Designing a minibinder for MutT

The target is the 8-oxo-dGTP pyrophosphatase MutT (NUDIX family) from Pseudonocardiaceae.

Target sequence: MERIVDLDAAAGEIHARRAVWEAAGFTVGPVTWRDHAENWPQHLITERTAVFDPDSVGVRVDHGDCCVAYVVLFRGGWADVDVIDPHTEEVHEVDGSGITSVEAFGKLLDQVTARLLGGS

Starting binder: GISEELLERFLERFKEIYKEREEKGEVDFREIFKEALEDLGLSPKEVIDFKEQVGTQKVYDYVKNQ

Structure prediction before any mutation:
């Protein structure tokens, strides 16, 4: 997969938003990575220094024991994003196509944040 | 996490749908992934756990390179 978006810079966008999510009462998982050097299925890795060639970066956000957001950005410029209503458990997919810059990823994370905070 | 049997069932279904859509010129990875996943009967939580373990985009890369 071609390296379209800077995944290290993208992790910075996740880190920048951890405090807002935590202040809202969510539990924010560690930033996770996949290594392009691993054969599929690739394991999630939490230590960046253990990753030879980043393939994806992601985060999981929970409310209690329930996942309320799942976000993974792949280096090819596509993000897999689900936001889960903690009351109904209804899954809302967010369009993750065309995430070819760190700025675009930041805007995607802002959409996730708005949904988590109940902003519509 | 996911069982080897579940992964094999998913991949078989994904490949079937992919081949069908490819013959029609209607390949949409997201729709194929979603349709294959629906056939597994997973709860919403199980779906997220499955996606986390496989890496959604990597499934397409794997199948394309077979």
């Amino acid at each position: 997969m071609e390296r379209i978006v800077d995944l290290d810079a993208a992790a910075g966008e996740i880190h920048a938003r951890r405090a807002v999510w935590e202040a809202a009462g969510f539990t924010v998982g560690p930033v996770t990575w996949r290594d392009h050097a691993e054969n599929w299925p690739q394991h999630l890795i939490t230590e960046r220094t253990a990753v030879f060639d980043p393939d994806s970066v992601g985060v999981r956000v929970d409310h209690g024991d329930c996942c309320v957001a799942y976000v993974v950005l792949f280096r090819g410029g596509w993000a897999d994003v689900d936001v889960i209503d903690p009351h109904t458990e209804e899954v809302h997919e967010v369009d993750g196509s065309g995430i070819t810059s760190v700025e675009a990823f930041g805007k995607l994370l802002d959409q996730v944040t708005a949904r988590l905070l109940g902003g519509s | 996490g996911i069982s080897e049997e579940l992964l094999e069932r998913f991949l078989e279904r994904f490949k079937e749908i992919y081949k069908e859509r490819e013959e029609k010129g209607e390949v949409d990875f997201r729709e194929i992934f979603k349709e294959a996943l629906e056939d597994l009967g997973l709860s919403p939580k199980e779906v997220i756990d499955f996606k986390e373990q496989v890496g959604t985009q990597k499934v397409y890369d794997y199948v394309k390179n077979q």

All structures here are computed, and every change in binding is a model's prediction about the interface, not a measurement.

Mutant 1. P44Q, in the binder's third helix, performs about as well in silico as the starting design. Proline rests against the target's V91, and glutamine keeps that contact while also reaching E89. The extra reach brings no apparent benefit, so the starting design remains the reference.

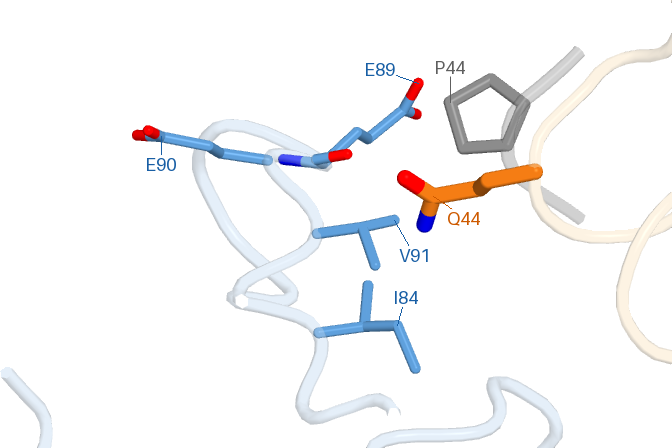
P44Q near the target's E89 and V91, with the old side chain in gray, the new one in orange and target residues in blue. These views use one predicted model apiece and draw its polar contacts as dashes; the discussion ignores those that don't recur across predictions.

Mutant 2. K45Q, one position along, is favored by the calculation. The lysine has no lasting contact with the target, whereas glutamine lies against the target's C66 and C67 and hydrogen bonds to the C67 backbone. A neutral amide is a good partner for exposed backbone, which probably explains the gain. This mutant becomes the reference.

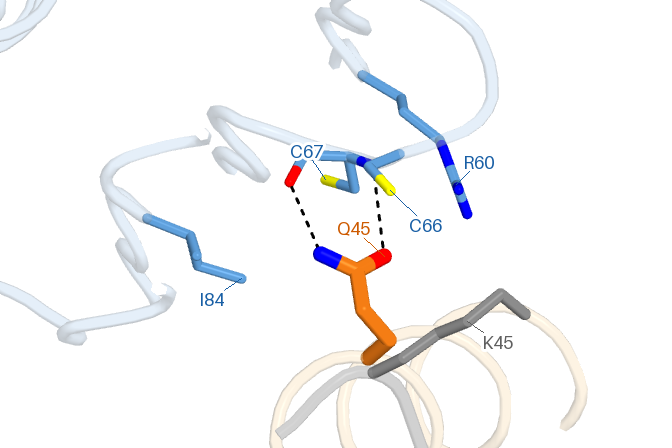
K45Q beside the target's C66 and C67.

Mutant 3. E52R underperforms the reference in silico. Glutamate in the third helix forms a salt bridge with the target's R60. Arginine keeps the backbone hydrogen bond to the target's R34 and the packing against L44 and Y70, but puts a positive charge next to R60. Trading attraction for repulsion is the likely cost, and new salt bridges elsewhere do not make up for it.

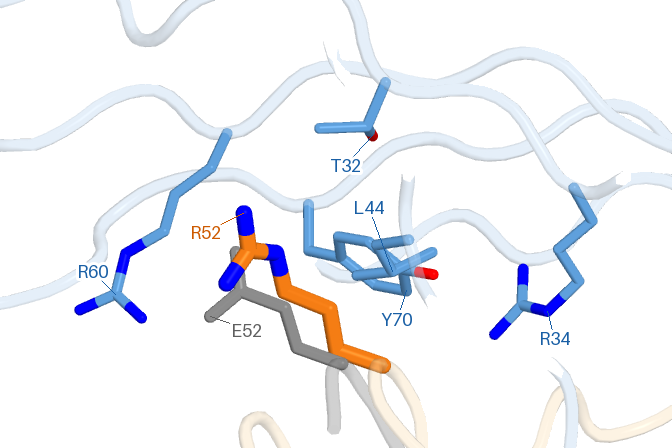
E52R among the target's R34, L44, R60 and Y70.

Mutant 4. The calculation strongly disfavors G55V, in the loop between the binder's third and fourth helices. Glycine makes a backbone hydrogen bond to the target's W40. Valine loses it and only grazes R34, F74 and D80, while the binder's neighboring V54 loses its contacts with the target's P41 and Q42. The loop may need a backbone shape that glycine adopts easily and a branched residue cannot.

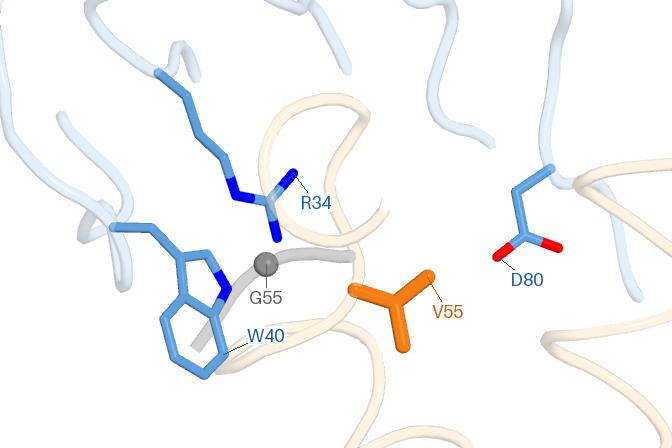
G55V with the target's R34, W40 and D80.

Mutant 5. With Q45N, the prediction is essentially unchanged. The shorter amide still hydrogen bonds to the backbone of the target's C67 and sits against that residue, but no longer reaches C66. This suggests that the C67 interaction is the part that matters. The reference keeps its glutamine.

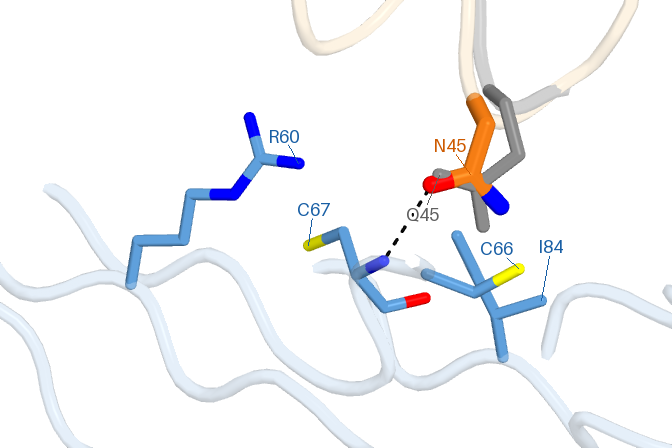
Q45N beside the target's C66 and C67.

Mutant 6. T56M, in the binder's loop, outperforms the reference in silico. Threonine only brushes the target's F74, W78 and D80, while methionine settles against all three. Its long, flexible, nonpolar side chain suits aromatic surfaces and plausibly fills space that threonine leaves open. The new reference carries both K45Q and T56M.

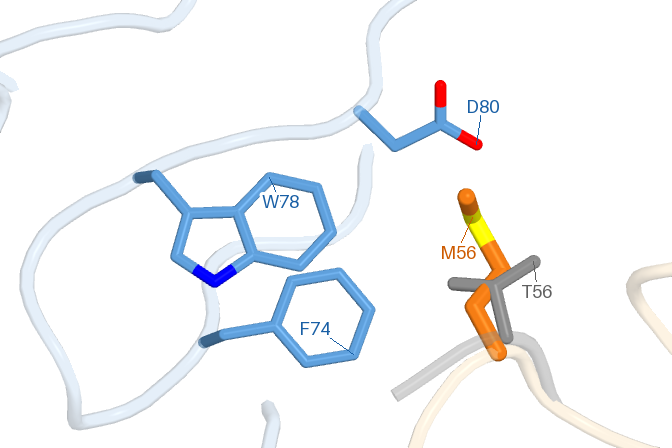
T56M against the target's F74, W78 and D80.

Mutant 7. At the next loop position, Q57K is disfavored by the calculation. Glutamine touches the target's F74, and lysine touches both F74 and W78, so a wider reach is not enough. A charge may be poorly accommodated on this largely nonpolar patch. The binder also shifts, with its P44 leaving the target's V91 and its K51 losing a backbone hydrogen bond to the target's R34.

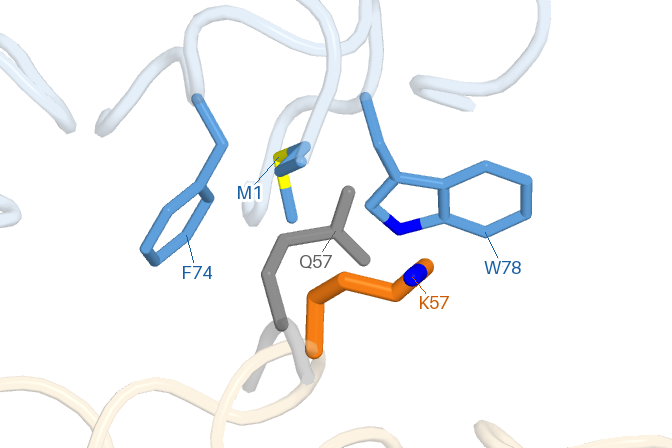
Q57K near the target's M1, F74 and W78, with the old binder laid onto the new pose.

Mutant 8. Together, Q45K and Q57P underperform by a wide margin in silico. Returning to lysine at 45 gives up the contacts with the target's C66 and C67, undoing the mutation that helped in mutant 2. Proline at 57 still meets the target's F74, but it restricts the backbone and could distort the loop, and the binder's Y62 comes away from the target's W40. How much the proline adds to the loss is unclear.

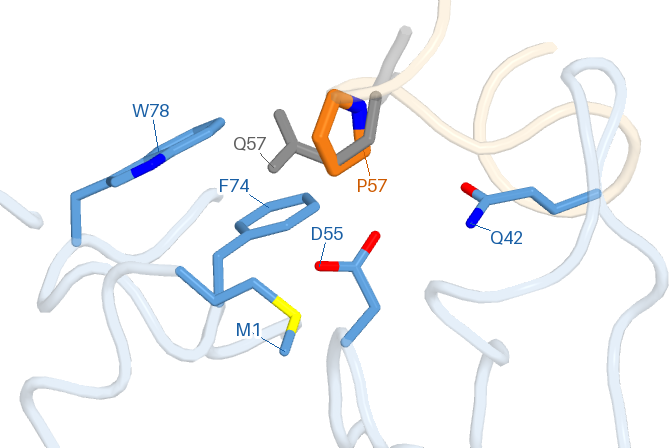
Q57P near the target's M1, F74 and W78.

Mutant 9. The pair D49H and E52I is heavily disfavored by the calculation. In the reference, both acidic residues form salt bridges with the target's R60. Histidine hardly reaches the arginine, and isoleucine lies against R60 and Y70 with no charge to offer, while losing the target's L44. Leaving R60 without either partner is a plausible cause, though the two mutations cannot be judged separately here.

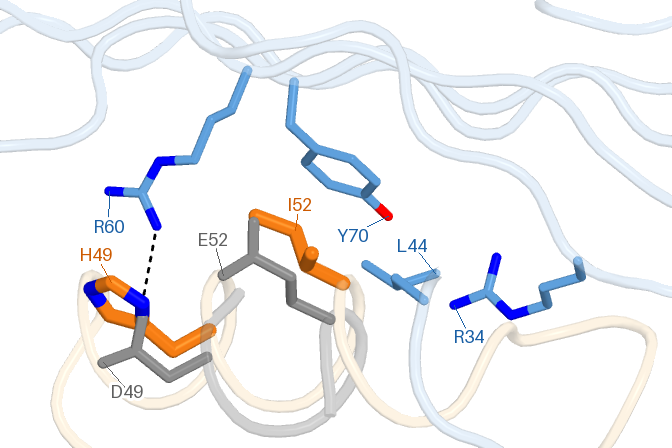
D49H and E52I with the target's R34, L44, R60 and Y70.

Mutant 10. V59L, in the fourth helix, underperforms in silico. Both side chains rest on the target's W40, so the local contact says little. Further away, the binder's M56 loses its packing against the target's F74 and W78. The larger leucine may nudge the loop out of place, a reminder that a conservative swap can act at a distance.

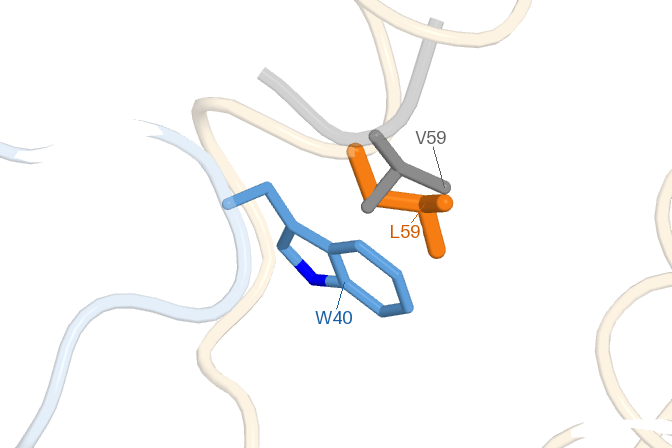
V59L next to the target's W40.

Mutant 11. F33Y is neither favored nor disfavored by the calculation. This position in the second helix has no consistent contact with the target as either residue. Some contacts around the binder's loop rearrange, including a new backbone hydrogen bond from G55 to the target's P41, but with no net effect. The reference keeps F33.

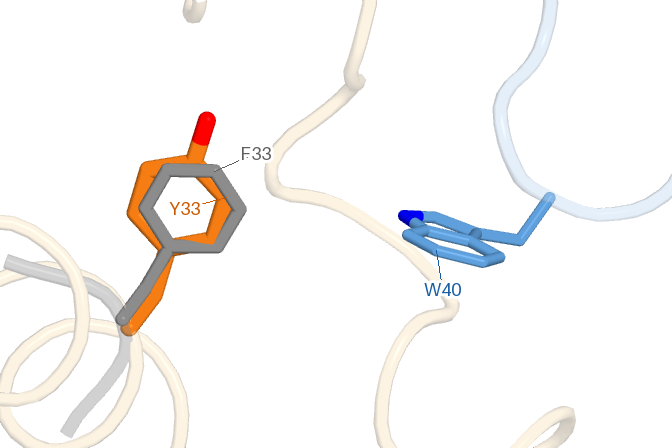
F33Y with the target's W40.

Mutant 12. I48Y falls far short of the reference in silico. Isoleucine in the third helix nestles among the target's C67, Y70 and I84. Tyrosine keeps C67 and I84 and meets D82, but loses Y70. The binder's P44 also parts from the target's V91, and its K51 loses the backbone hydrogen bond to the target's R34. The ring is probably too bulky for the helix to stay seated as before.

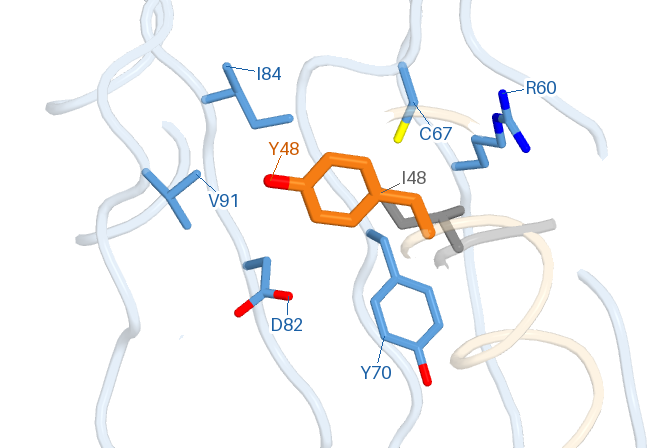
I48Y among the target's C67, Y70, D82 and I84.

Mutant 13. The calculation finds little to choose between K58N and the reference. Lysine, at the start of the fourth helix, touches the target's H36 and hydrogen bonds to the backbone of H36 and E38. Asparagine instead lies against the target's Q42 and hydrogen bonds to its D55. One set of polar contacts seems to substitute for the other, and K58 stays.

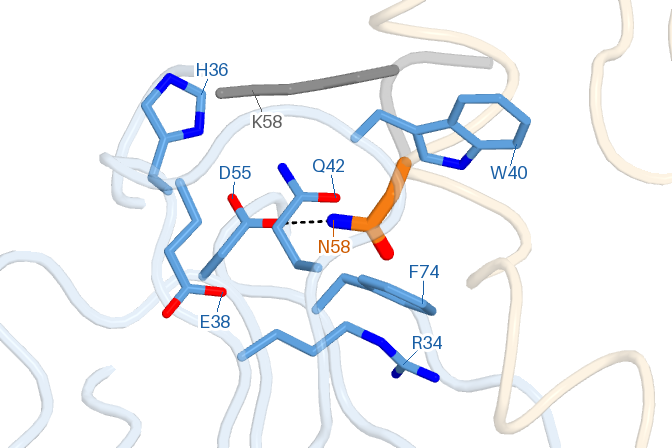
K58N with the target's H36, E38, Q42 and D55.

Mutant 14. Combining R30L and P44D is strongly disfavored by the calculation. Arginine in the second helix lies on the target's W78, whereas leucine leaves it and only skims E93. Aspartate at 44 still touches the target's V91, but brings a negative charge near the acidic E89. The binder's K51 also loses its salt bridge to the target's D80 and its backbone hydrogen bond to R34. Either mutation, or both, could be responsible.

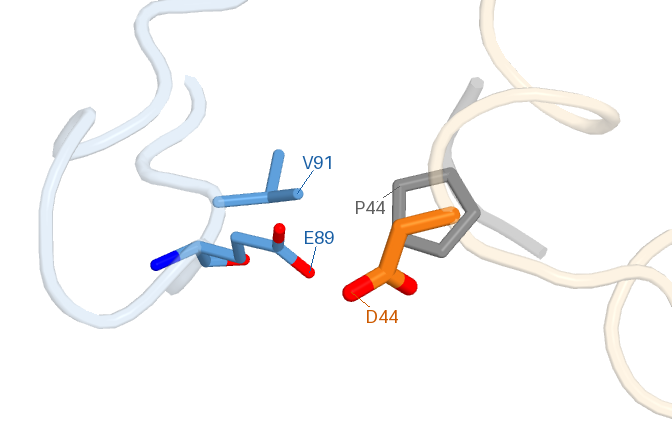
P44D near the target's E89 and V91.

Mutant 15. E23A leaves the computed outcome about where it was. Neither glutamate nor alanine engages the target from this spot in the first helix, which fits the lack of an effect. The mutation is not carried forward.

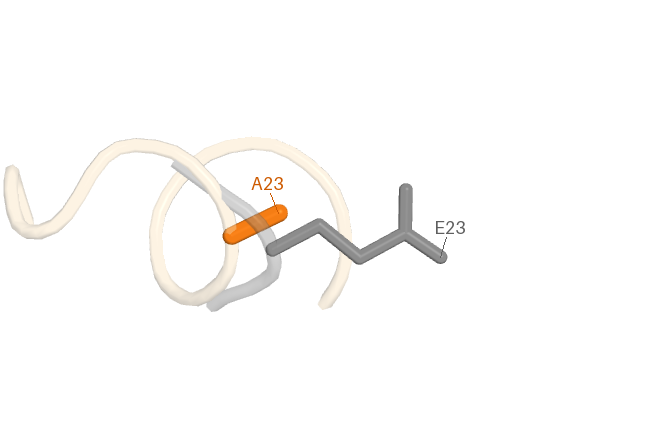
E23A, with no target residue close enough to be drawn.

Mutant 16. D49Y with Q57V outperforms the reference in silico. Tyrosine at 49 gives up the salt bridge to the target's R60 and finds no stable contact in its place, though the binder's E52 still pairs with that arginine. At 57, glutamine touches only the target's F74, while valine packs against M1, F74 and W78. A compact nonpolar residue on this patch is an appealing explanation, but neither mutation is tested alone. Both are kept.

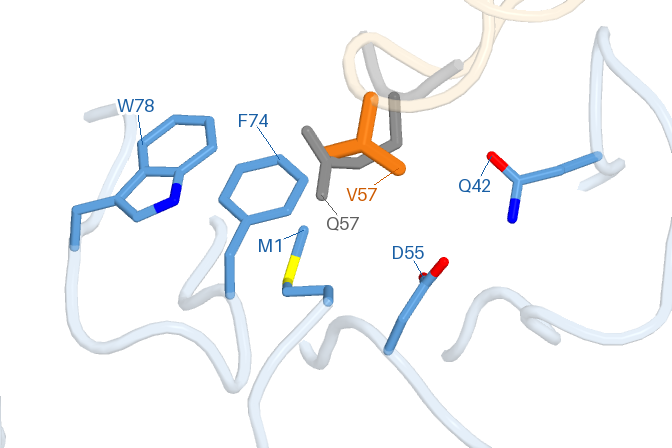
Q57V against the target's M1, F74 and W78.

Mutant 16 is the best design overall, carrying K45Q, D49Y, T56M and Q57V. It far outperforms the starting binder in silico, and its interface is predicted with confidence.

Final binder: GISEELLERFLERFKEIYKEREEKGEVDFREIFKEALEDLGLSPQEVIYFKEQVGMVKVYDYVKNQ

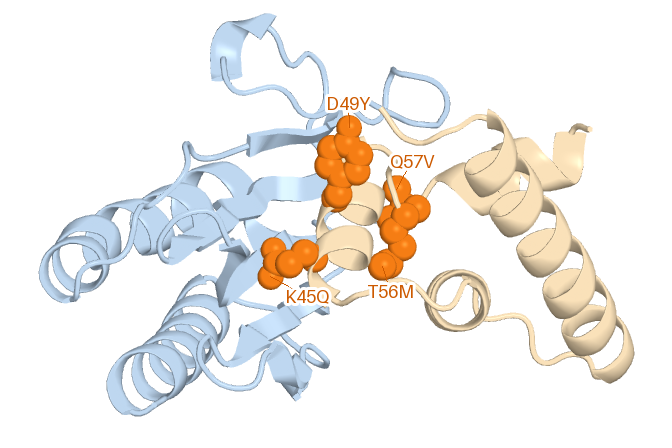
The final complex, with the target in pale blue, the binder in pale orange and the side chains that differ from the start as orange spheres.

So what does MutT want from a binder? Along the third helix, the predictions favor a neutral amide at 45 to hydrogen bond with the backbone of the target's C67, and isoleucine over a bulky tyrosine at 48, against the target's Y70 and I84. They favor glutamate at 52 facing the target's R60. The aspartate at 49 can go, at least alongside Q57V, but both mutants that replace E52 fare worse. The binder's K51 pairs with the target's D80 and D82, and every mutant that loses its backbone hydrogen bond to the target's R34 underperforms.

In the loop, the predictions favor glycine at 55 and nonpolar side chains over the target's F74 and W78: methionine at 56 and, less certainly, valine at 57. The target's W40 is the other hub, surrounded by the binder's L7, L11, V54, V59 and Y62, and valine is preferred to leucine at 59. Positions 23, 33, 44 and 58 each tolerate the one substitution tried there alone.

The calculation argues against lysine at 45 or 57, arginine at 52, and added bulk at 48, 55 or 59. Proline at 57, leucine at 30 and aspartate at 44 also deserve caution, although each appears only as part of a disfavored pair.